Client: The target is an HNH nuclease domain-containing protein from Bacillota: MFDYYHRKWKKKQKHILRLDKYKDRVAAMYGRTEEATTVHHIYPAEEYPEYAWCDWNLISVSQGSHNKLENRKTGELTVLGRQLMDITIPGRDWRNKA

The starting antibody Fv is: VH: DVQLQESGPSLVKPSQTLSLTCSVTGDSIRTGRWSWIRKFPGNRLEYMGYVLNQGFTAYNPSLKSRISITRDTSKNQYYLDLNSVTTEDTATYYCANDNKGYWGQGTLVTVSA VL: DIVLTQSPATLSVTPGNSVSLSCRASQSVSSYLHWYQQKSHESPRLLIKAASKLMSGIPSRFSGSGSGTDFTLSINSVETEDFGMYFCQQILTENRTFGGGTKLEIK

Backbone model:
């Protein structure tokens, strides 16, 4: 099980938020500017633990975007969350596209 | 109800390519980890590799020079090609989504002259 | 690659008794370990996900414990249908290696 409360994870979240300049990168895909407050696993850590700490698998989001990507009761990806996962290629640095 | 079904030849000659098909119903192979796993005589299981979203693949290093896993999402099928087989490749071959616990029934492939 | 060592290789038991099967990893896999049962002429059946999560439809006499490098599958009051092979699989890394198996047989 991935431990979202571990100090190492909290440090990683801060790192990802800084990389994304505290902006919601999902909202930005739709032309909206929103502040990010958390980090979402594109490929879920439970099924893809080999990706759980990879920057390409971590994306800064607002709570609103996070709720659109993941069902908060079950932890399962929504249709939108699965679509984001489907377009994300392991190991590819989507942050630094030209 | 998700079902995986292996198909292909049961006998392959040494030096040939072993080619298998996994037909999937009840779930889409477009996303997720879709694997090939084999069981040797003597009950030893070996993870062979997988195909993932967008056709991304990863392979067992011991097989990397001769394995290829591909897919056809329009048919909801994915494939195993294992080149240059020897008698040591005789095994029961399974297609599986081991994240979700889905396994095919397995197909015995014998490599013999 | 992460090597999984299962012991014992064979475990003989009288139905009604309880058993424990061991899986030891060459390096920590945290809780990322699956347990499978495979009966003769059947596909592997996922029993325990992530070291301790019992899969739906699996009898409650099965349980899993452990983390890091040492893992245990427990079967309380073994039934005749439980005889067969048991495998552990680590799911932490891309090459999701299996243990060598434990054969559970009637004493």
């Amino acid at each position: 099980m991935f431990d979202y409360y571990h100090r190492k994870w909290k440090k990683k979240q801060k790192h990802i938020l800084r990389l994304d300049k505290y902006k919601d990168r999902v909202a930005a895909m739709y032309g909206r500017t929103e502040e990010a407050t958390t980090v979402h696993h594109i490929y879920p850590a439970e099924e893809y633990p080999e990706y759980a700490w990879c920057d390409w698998n971590l994306i800064s989001v607002s709570q609103g975007s996070h709720n659109k990507l993941e069902n908060r009761k079950t932890g399962e990806l929504t249709v939108l969350g699965r679509q984001l996962m489907d377009i994300t290629i392991p190991g590819r640095d989507w942050r630094n596209k030209a | 109800d998700v079902q995986l079904q292996e198909s292909g030849p049961s006998l392959v000659k040494p030096s040939q390519t072993l080619s298998l098909t996994c037909s999937v119903t009840g779930d889409s192979i477009r996303t997720g980890r879709w694997s090939w796993i084999r069981k040797f005589p003597g009950n030893r299981l070996e993870y062979m590799g997988y195909v993932l979203n967008q056709g991304f693949t990863a392979y067992n290093p011991s097989l990397k020079s001769r394995i290829s896993i591909t897919r056809d999402t329009s048919k909801n099928q994915y494939y195993l090609d294992l080149n240059s087989v020897t008698t040591e490749d005789t095994a029961t071959y399974y297609c599986a989504n081991d994240n979700k616990g889905y396994w095919g029934q397995g197909t015995l492939v014998t490599v013999s002259a | 690659d992460i090597v999984l060592t299962q012991s014992p290789a064979t475990l003989s038991v009288t139905p009604g008794n309880s058993v424990s099967l061991s899986c030891r990893a060459s390096q920590s896999v945290s809780s990322y370990l699956h347990w499978y049962q495979q009966k003769s002429h059947e596909s592997p059946r996922l029993l325990i996900k992530a070291a301790s999560k019992l899969m739906s439809g699996i009898p409650s006499r099965f349980s899993g414990s452990g983390s890091g490098t040492d893992f245990t599958l427990s079967i309380n009051s073994v039934e005749t249908e439980d005889f067969g092979m048991y495998f552990c699989q680590q799911i932490l890394t891309e090459n999701r290696t299996f243990g060598g198996g434990t054969k559970l047989e009637i004493k």

Consultant: All structures and binding effects here are computed, not measured.

Client: I number each chain sequentially, marking antibody residues H: or L: and leaving target residues unprefixed. Round one changes H:Thr31 to Ile and H:Arg33 to Gln. The threonine rests against Asp86, and the arginine forms a salt bridge with Glu50. Is this variant predicted to bind more strongly than the start?

Consultant: No, far more weakly, so the start stays. No reliable binding pose emerges. Losing the charge paired with Glu50 is a plausible cause, but either replacement could contribute.

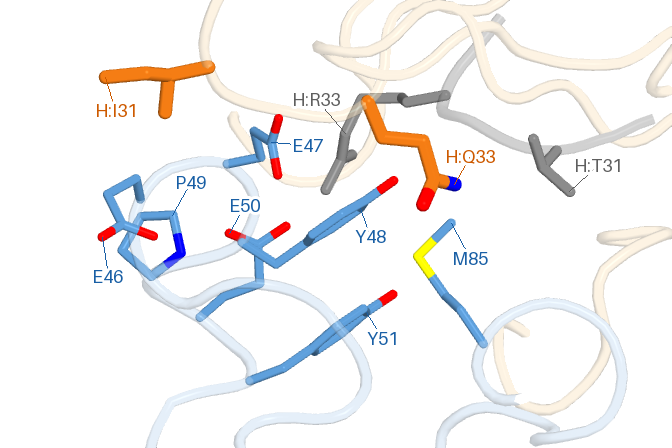
H:Thr31 to Ile and H:Arg33 to Gln near Tyr48, Glu50 and Met85, with old side chains gray, new ones orange and target residues blue. Throughout, dashed lines are the polar contacts of just the one model drawn; some don't hold up in repeat predictions, and the text doesn't count them.

Client: Round two changes H:Asn53, which lies against Tyr43, to Gly. Should it bind worse than the start?

Consultant: No, it is predicted to bind better and becomes the best design so far. Glycine makes no lasting contact, but neighbouring H:Gln54 trades its hydrogen bond to the Asp86 backbone for bonds to Tyr43 and the Thr88 backbone. H:Leu52 loses contact with Tyr48 and Tyr51. Glycine's flexibility may let the loop place its neighbour better.

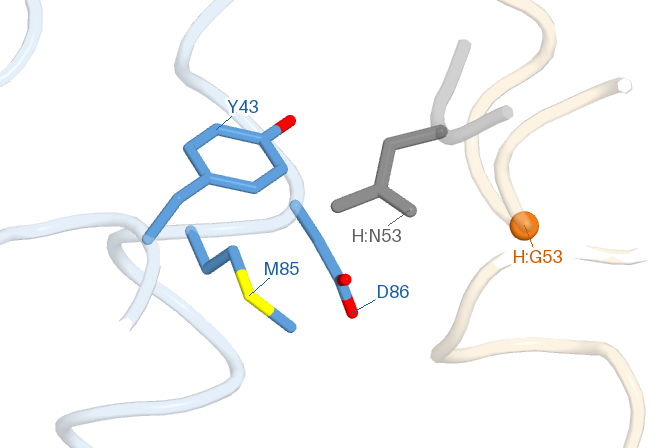
H:Asn53 to Gly, beside Tyr43, Met85 and Asp86.

Client: Round three pairs L:Tyr32 to Phe with L:Glu94 to Gly. The tyrosine touches Met1 and Pro49 and hydrogen-bonds to the Phe2 backbone; the glutamate lies against Glu50. Is the predicted effect on affinity positive, negative or null?

Consultant: Essentially null, so neither is kept. Phenylalanine loses the hydrogen bond but sits against Glu46 and Pro49, while glycine hardly reaches Glu50. The ring may matter more than its hydroxyl, although removing a negative charge near Glu50 could mask a loss.

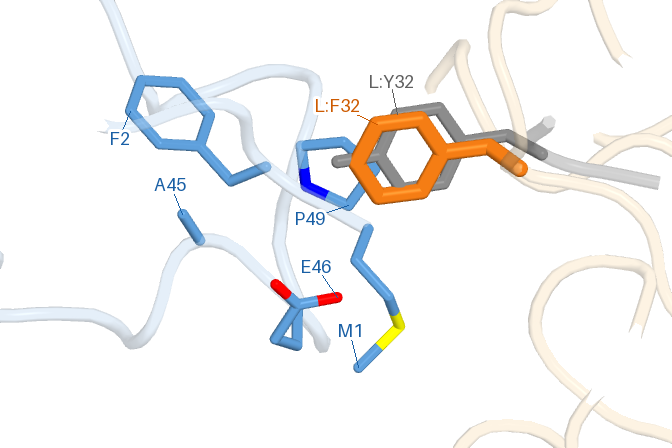
L:Tyr32 to Phe, with Met1, Phe2, Glu46 and Pro49.

Client: Round four changes H:Thr31 to Ser and L:Leu92 to Thr. H:Thr31 now leans on Arg82, and L:Leu92 shares a backbone-to-backbone hydrogen bond with Glu50. Does the modelled antibody then bind more or less avidly?

Consultant: Far more avidly, the prediction suggests, and both carry forward. Serine stays against Arg82 and hydrogen-bonds to it and Asp86, perhaps because its hydroxyl orients more freely without threonine's methyl. L:Thr92 only grazes Pro49 and Glu50, but L:Ile91 now meets Pro49 and L:Arg96 gains a salt bridge with Glu50. The credit cannot be divided between the replacements.

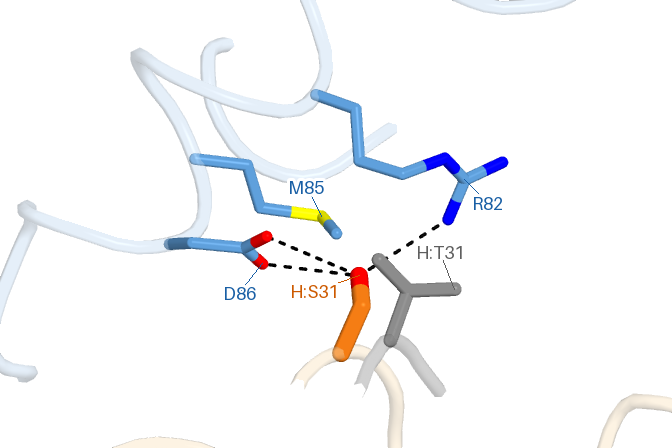
H:Thr31 to Ser, near Arg82, Met85 and Asp86.

Client: Round five tries H:Tyr50 to Gln and L:Thr92 to Asn. The tyrosine hydrogen-bonds to Tyr51, while the threonine brushes Pro49 and Glu50. Is the pair expected to harm or help the complex?

Consultant: Harm it greatly, so it is dropped. Both new residues only skim the target. The Tyr51 bond disappears, as do those from H:Ser31 to Asp86 and H:Gln54 to Thr88, despite some new contacts elsewhere. Glutamine probably lacks the reach and rigidity of tyrosine, though the asparagine may share the blame.

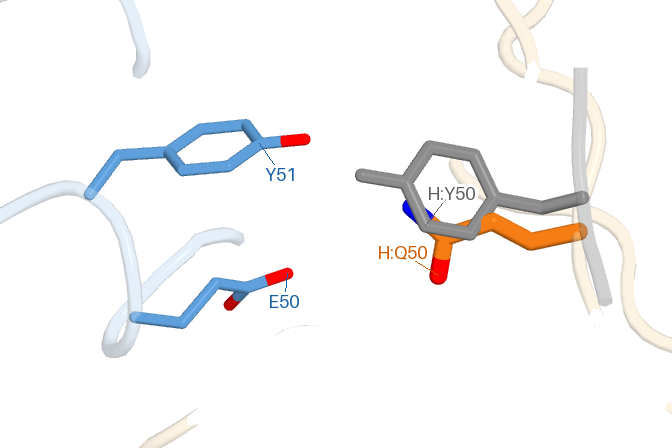
H:Tyr50 to Gln, beside Glu50 and Tyr51.

Client: Round six changes L:Tyr32, resting on Pro49, to Leu. Would you categorise that as affinity-enhancing, affinity-reducing or affinity-neutral?

Consultant: Strongly affinity-reducing in the prediction, so tyrosine stays. Leucine touches Pro49 and Glu50, but the pose shifts. H:Gly32 gains backbone hydrogen bonds, while H:Ser31 loses Asp86, H:Tyr50 loses Tyr51, and H:Arg30 approaches the similarly charged Arg82. A branched side chain may seat against proline less well than a flat ring.

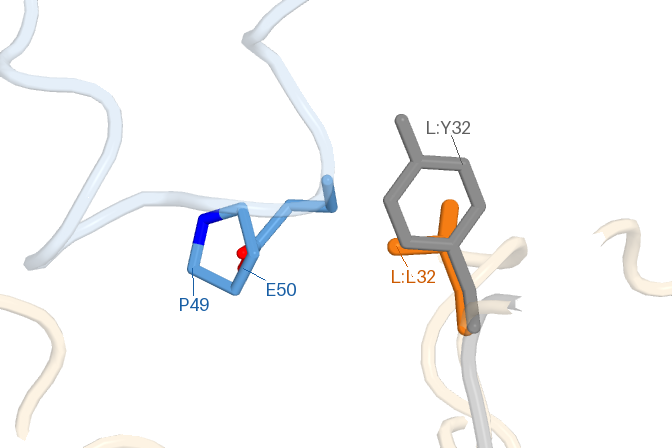
L:Tyr32 to Leu near Pro49 and Glu50, with the old binder laid onto the new pose.

Client: Round seven combines L:Tyr32 to Asn with L:Arg96 to Tyr. L:Tyr32 contacts Pro49; the arginine bonds to the Glu47 backbone and pairs with Glu50. Is this a stronger predicted binder than the best design so far?

Consultant: No, far weaker, and it is discarded. The pose is too uncertain to read contacts from. Removing both a ring against proline and a positive charge beside glutamate plausibly costs two anchors.

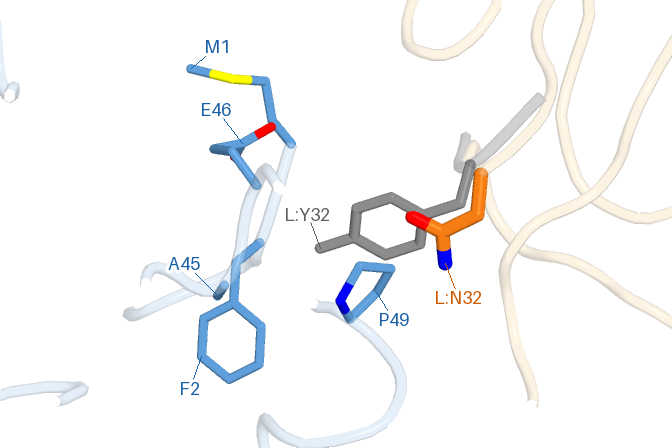
L:Tyr32 to Asn near Met1, Phe2 and Pro49, with the variant laid onto the earlier pose.

Client: Round eight changes H:Leu52 to Trp and H:Asn99 to Arg. The leucine touches Tyr43 and Pro90; the asparagine sits against Glu47 and bonds to its backbone. Should this bind worse than the best design so far?

Consultant: Yes, far worse by prediction, so neither is retained. There is no dependable pose to inspect. Both replacements are larger, so crowding is a reasonable guess, even though arginine's charge would seem to suit Glu47.

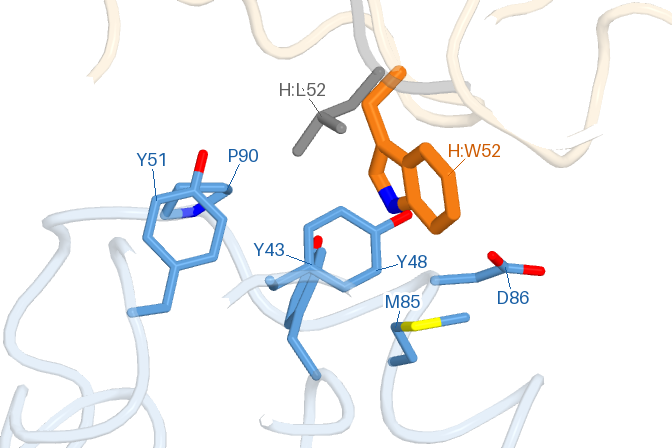
H:Leu52 to Trp, among Tyr43, Tyr48, Tyr51 and Pro90.

Client: Round nine changes H:Ser31, hydrogen-bonded to Arg82 and Asp86, to Trp. Is the computed effect on affinity positive, negative or null?

Consultant: Strongly negative, so serine stays. Tryptophan lies against Arg82 and Met85, and H:Arg30 gains a salt bridge with Asp86, but serine's hydrogen bonds are gone. This charged patch of helix appears to prefer a small polar partner to a large ring.

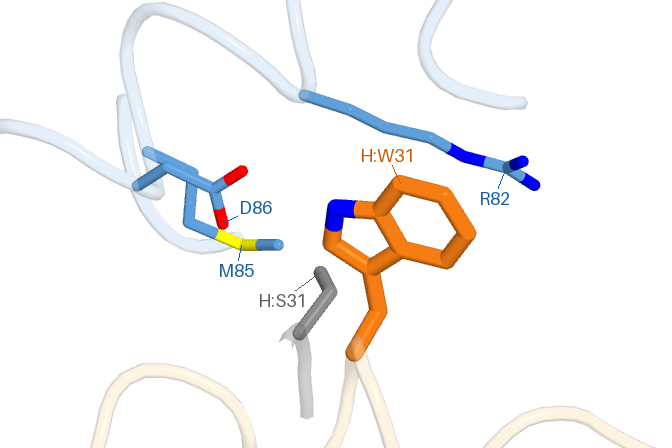
H:Ser31 to Trp, with Arg82, Met85 and Asp86.

Client: Round ten changes L:Tyr32 to Met, again at the Pro49 contact. Is binding expected to be more or less avid?

Consultant: Much less avid, it seems, and the replacement is dropped. Methionine still touches Pro49, so the contacts do not explain the loss. Taken with leucine and phenylalanine, it suggests that the site wants an aromatic ring and that hydrophobicity is not enough.

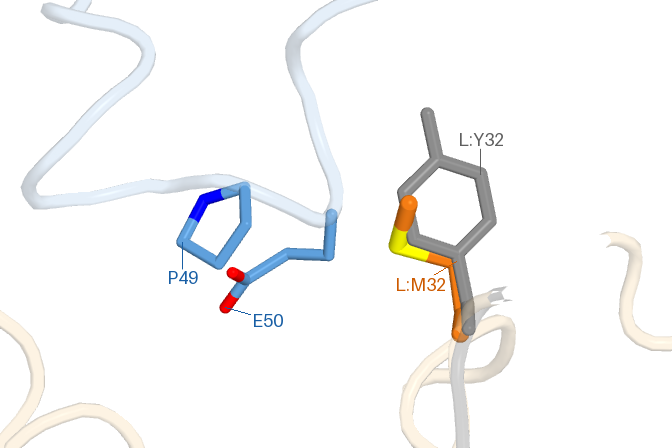
L:Tyr32 to Met near Pro49 and Glu50, with the old binder laid onto the new pose.

Client: Round eleven changes L:Ser31, which hydrogen-bonds to the Met1 backbone, to Ile. Is that harmful or helpful to the complex?

Consultant: Neither; it is predicted to be roughly neutral, and serine remains. Isoleucine makes no persistent contact, so the bond to Met1 probably contributes little, perhaps because chain ends tend to be mobile.

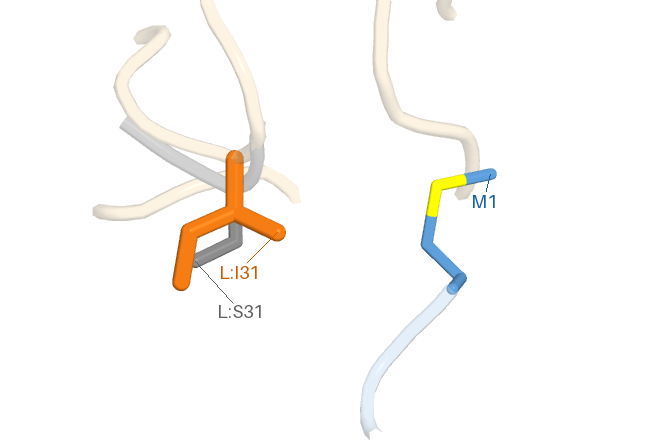
L:Ser31 to Ile, beside Met1.

Client: Round twelve pairs H:Arg33 to Phe with H:Gln54 to Arg. H:Arg33 lies on Tyr48 and pairs with Glu50; the glutamine bonds to Tyr43 and the Thr88 backbone. Do you class this as enhancing, reducing or neutral for affinity?

Consultant: Sharply reducing, as computed, so both are rejected. No trustworthy pose results. Phenylalanine cannot form the salt bridge, and arginine may be too long for glutamine's hydrogen bonds; either could be responsible.

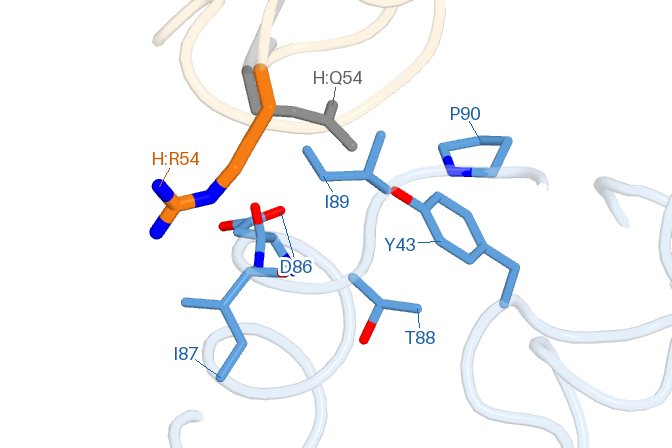
H:Gln54 to Arg near Tyr43, Asp86 and Thr88, with the variant laid onto the earlier pose.

Client: Round thirteen changes H:Arg33 to Asp and L:Thr92 to Ala. The arginine engages Tyr48 and Glu50, while the threonine scarcely reaches Pro49 and Glu50. Is this a stronger binder than the best design so far?

Consultant: No, it is predicted to be far weaker and is set aside. Its pose is unresolved, but aspartate would be expected to repel Glu50. Every variant lacking H:Arg33 has fared badly, though each carries a second replacement.

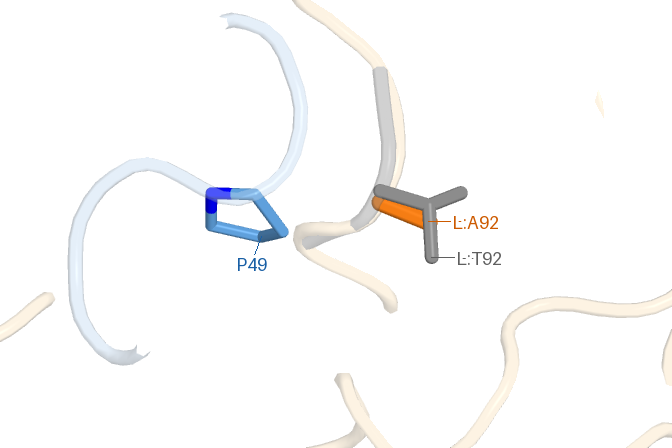
L:Thr92 to Ala near Pro49, with the variant laid onto the earlier pose.

Client: Round fourteen changes H:Phe56, which rests on Pro90, to Val. Should we expect worse binding than from the best design so far?

Consultant: Yes, worse, so phenylalanine stays. Valine only grazes Ile89 and Pro90, H:Leu52 loses Tyr43, and L:Arg96 loses its salt bridge with Glu50. The smaller side chain probably covers the proline less well than a ring does.

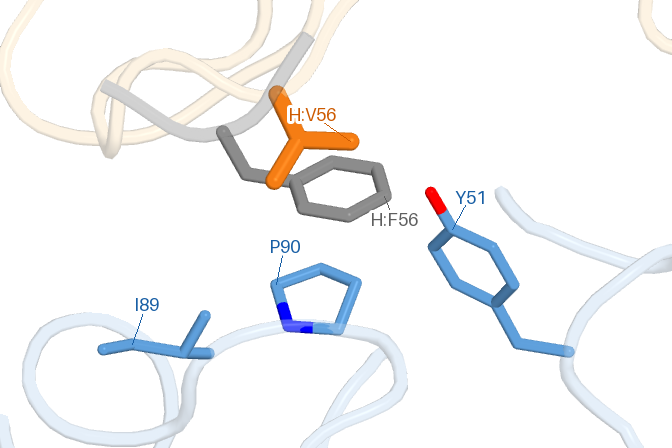
H:Phe56 to Val, with Tyr51, Ile89 and Pro90.

Client: Round fifteen combines H:Gln54 to Asn with L:Asn95 to Pro. The glutamine bonds to Tyr43 and the Thr88 backbone; L:Asn95 has no stable target contact. Is the predicted effect on affinity positive, negative or null?

Consultant: Positive, making this the best design so far. H:Asn54 keeps both bonds, adds one to the Asp86 backbone and nestles against Ile89. Elsewhere, H:Lys100 meets Glu47, while L:Lys53 loses a salt bridge with Glu46. The shorter amide may fit more closely, but L:Pro95, though also without steady contact, could help by stiffening its loop.

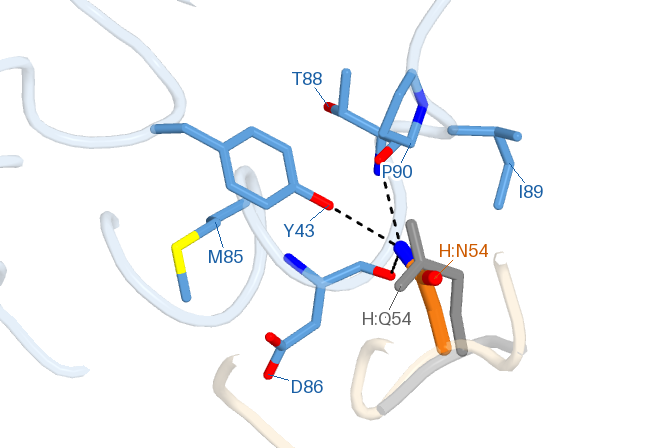
H:Gln54 to Asn, among Tyr43, Asp86, Thr88 and Ile89.

Client: Round sixteen tries H:Phe56 to Val with L:Thr92 to Ile. The phenylalanine covers Pro90, and the threonine brushes Pro49 and Glu50. Is that harmful or helpful to the modelled complex?

Consultant: Very harmful, so neither is kept. Valine here contacts Ile89 and Pro90, and isoleucine is as marginal as threonine, so the contacts leave the loss unexplained. The missing ring probably contributes, since valine alone also does worse.

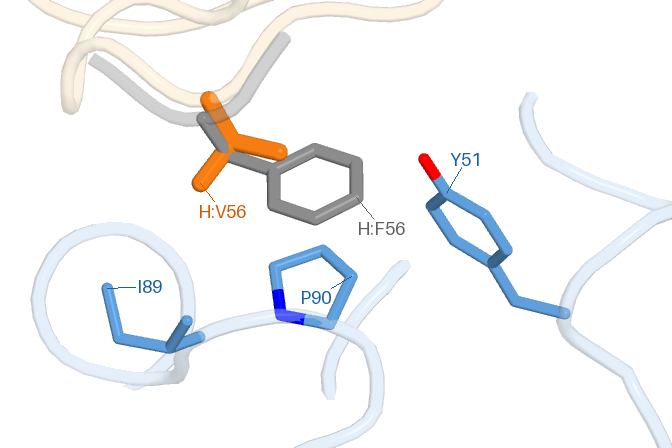
H:Phe56 to Val, beside Tyr51, Ile89 and Pro90.

Client: Which design is best overall?

Consultant: The one from round fifteen: VH: DVQLQESGPSLVKPSQTLSLTCSVTGDSIRSGRWSWIRKFPGNRLEYMGYVLGNGFTAYNPSLKSRISITRDTSKNQYYLDLNSVTTEDTATYYCANDNKGYWGQGTLVTVSA VL: DIVLTQSPATLSVTPGNSVSLSCRASQSVSSYLHWYQQKSHESPRLLIKAASKLMSGIPSRFSGSGSGTDFTLSINSVETEDFGMYFCQQITTEPRTFGGGTKLEIK

It carries H:Thr31 to Ser, H:Asn53 to Gly, H:Gln54 to Asn, L:Leu92 to Thr and L:Asn95 to Pro. It is predicted to bind far better than the start, with a confidently modelled interface.

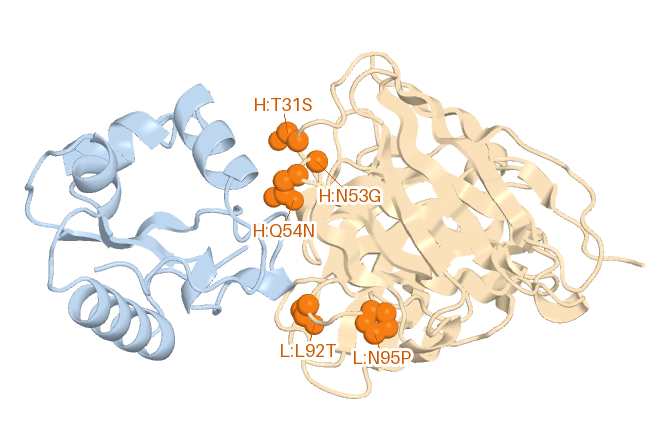
The final complex, with the target pale blue, the binder pale orange and side chains that differ from the start as orange spheres.

Client: What does this target want from a binder?

Consultant: The predictions favor positive charges facing its glutamates, with H:Arg33 and L:Arg96 at Glu50 and H:Lys100 at Glu47. They favor aromatic rings against its prolines, with L:Tyr32 on Pro49 and H:Phe56 on Pro90. They also favor compact hydrogen-bonding residues: H:Ser31 for Arg82 and Asp86, and H:Asn54, beside a flexible H:Gly53, for Tyr43 and the Asp86 and Thr88 backbones.

H:Tyr50, H:Leu52 and H:Asn99 look worth keeping, although their evidence, like that for the arginines, comes from paired replacements. L:Ser31 and perhaps L:Glu94 are more forgiving. The predictions argue against removing or reversing the charges facing Glu50, exchanging the rings for non-aromatic side chains, and putting bulk where small polar residues fit.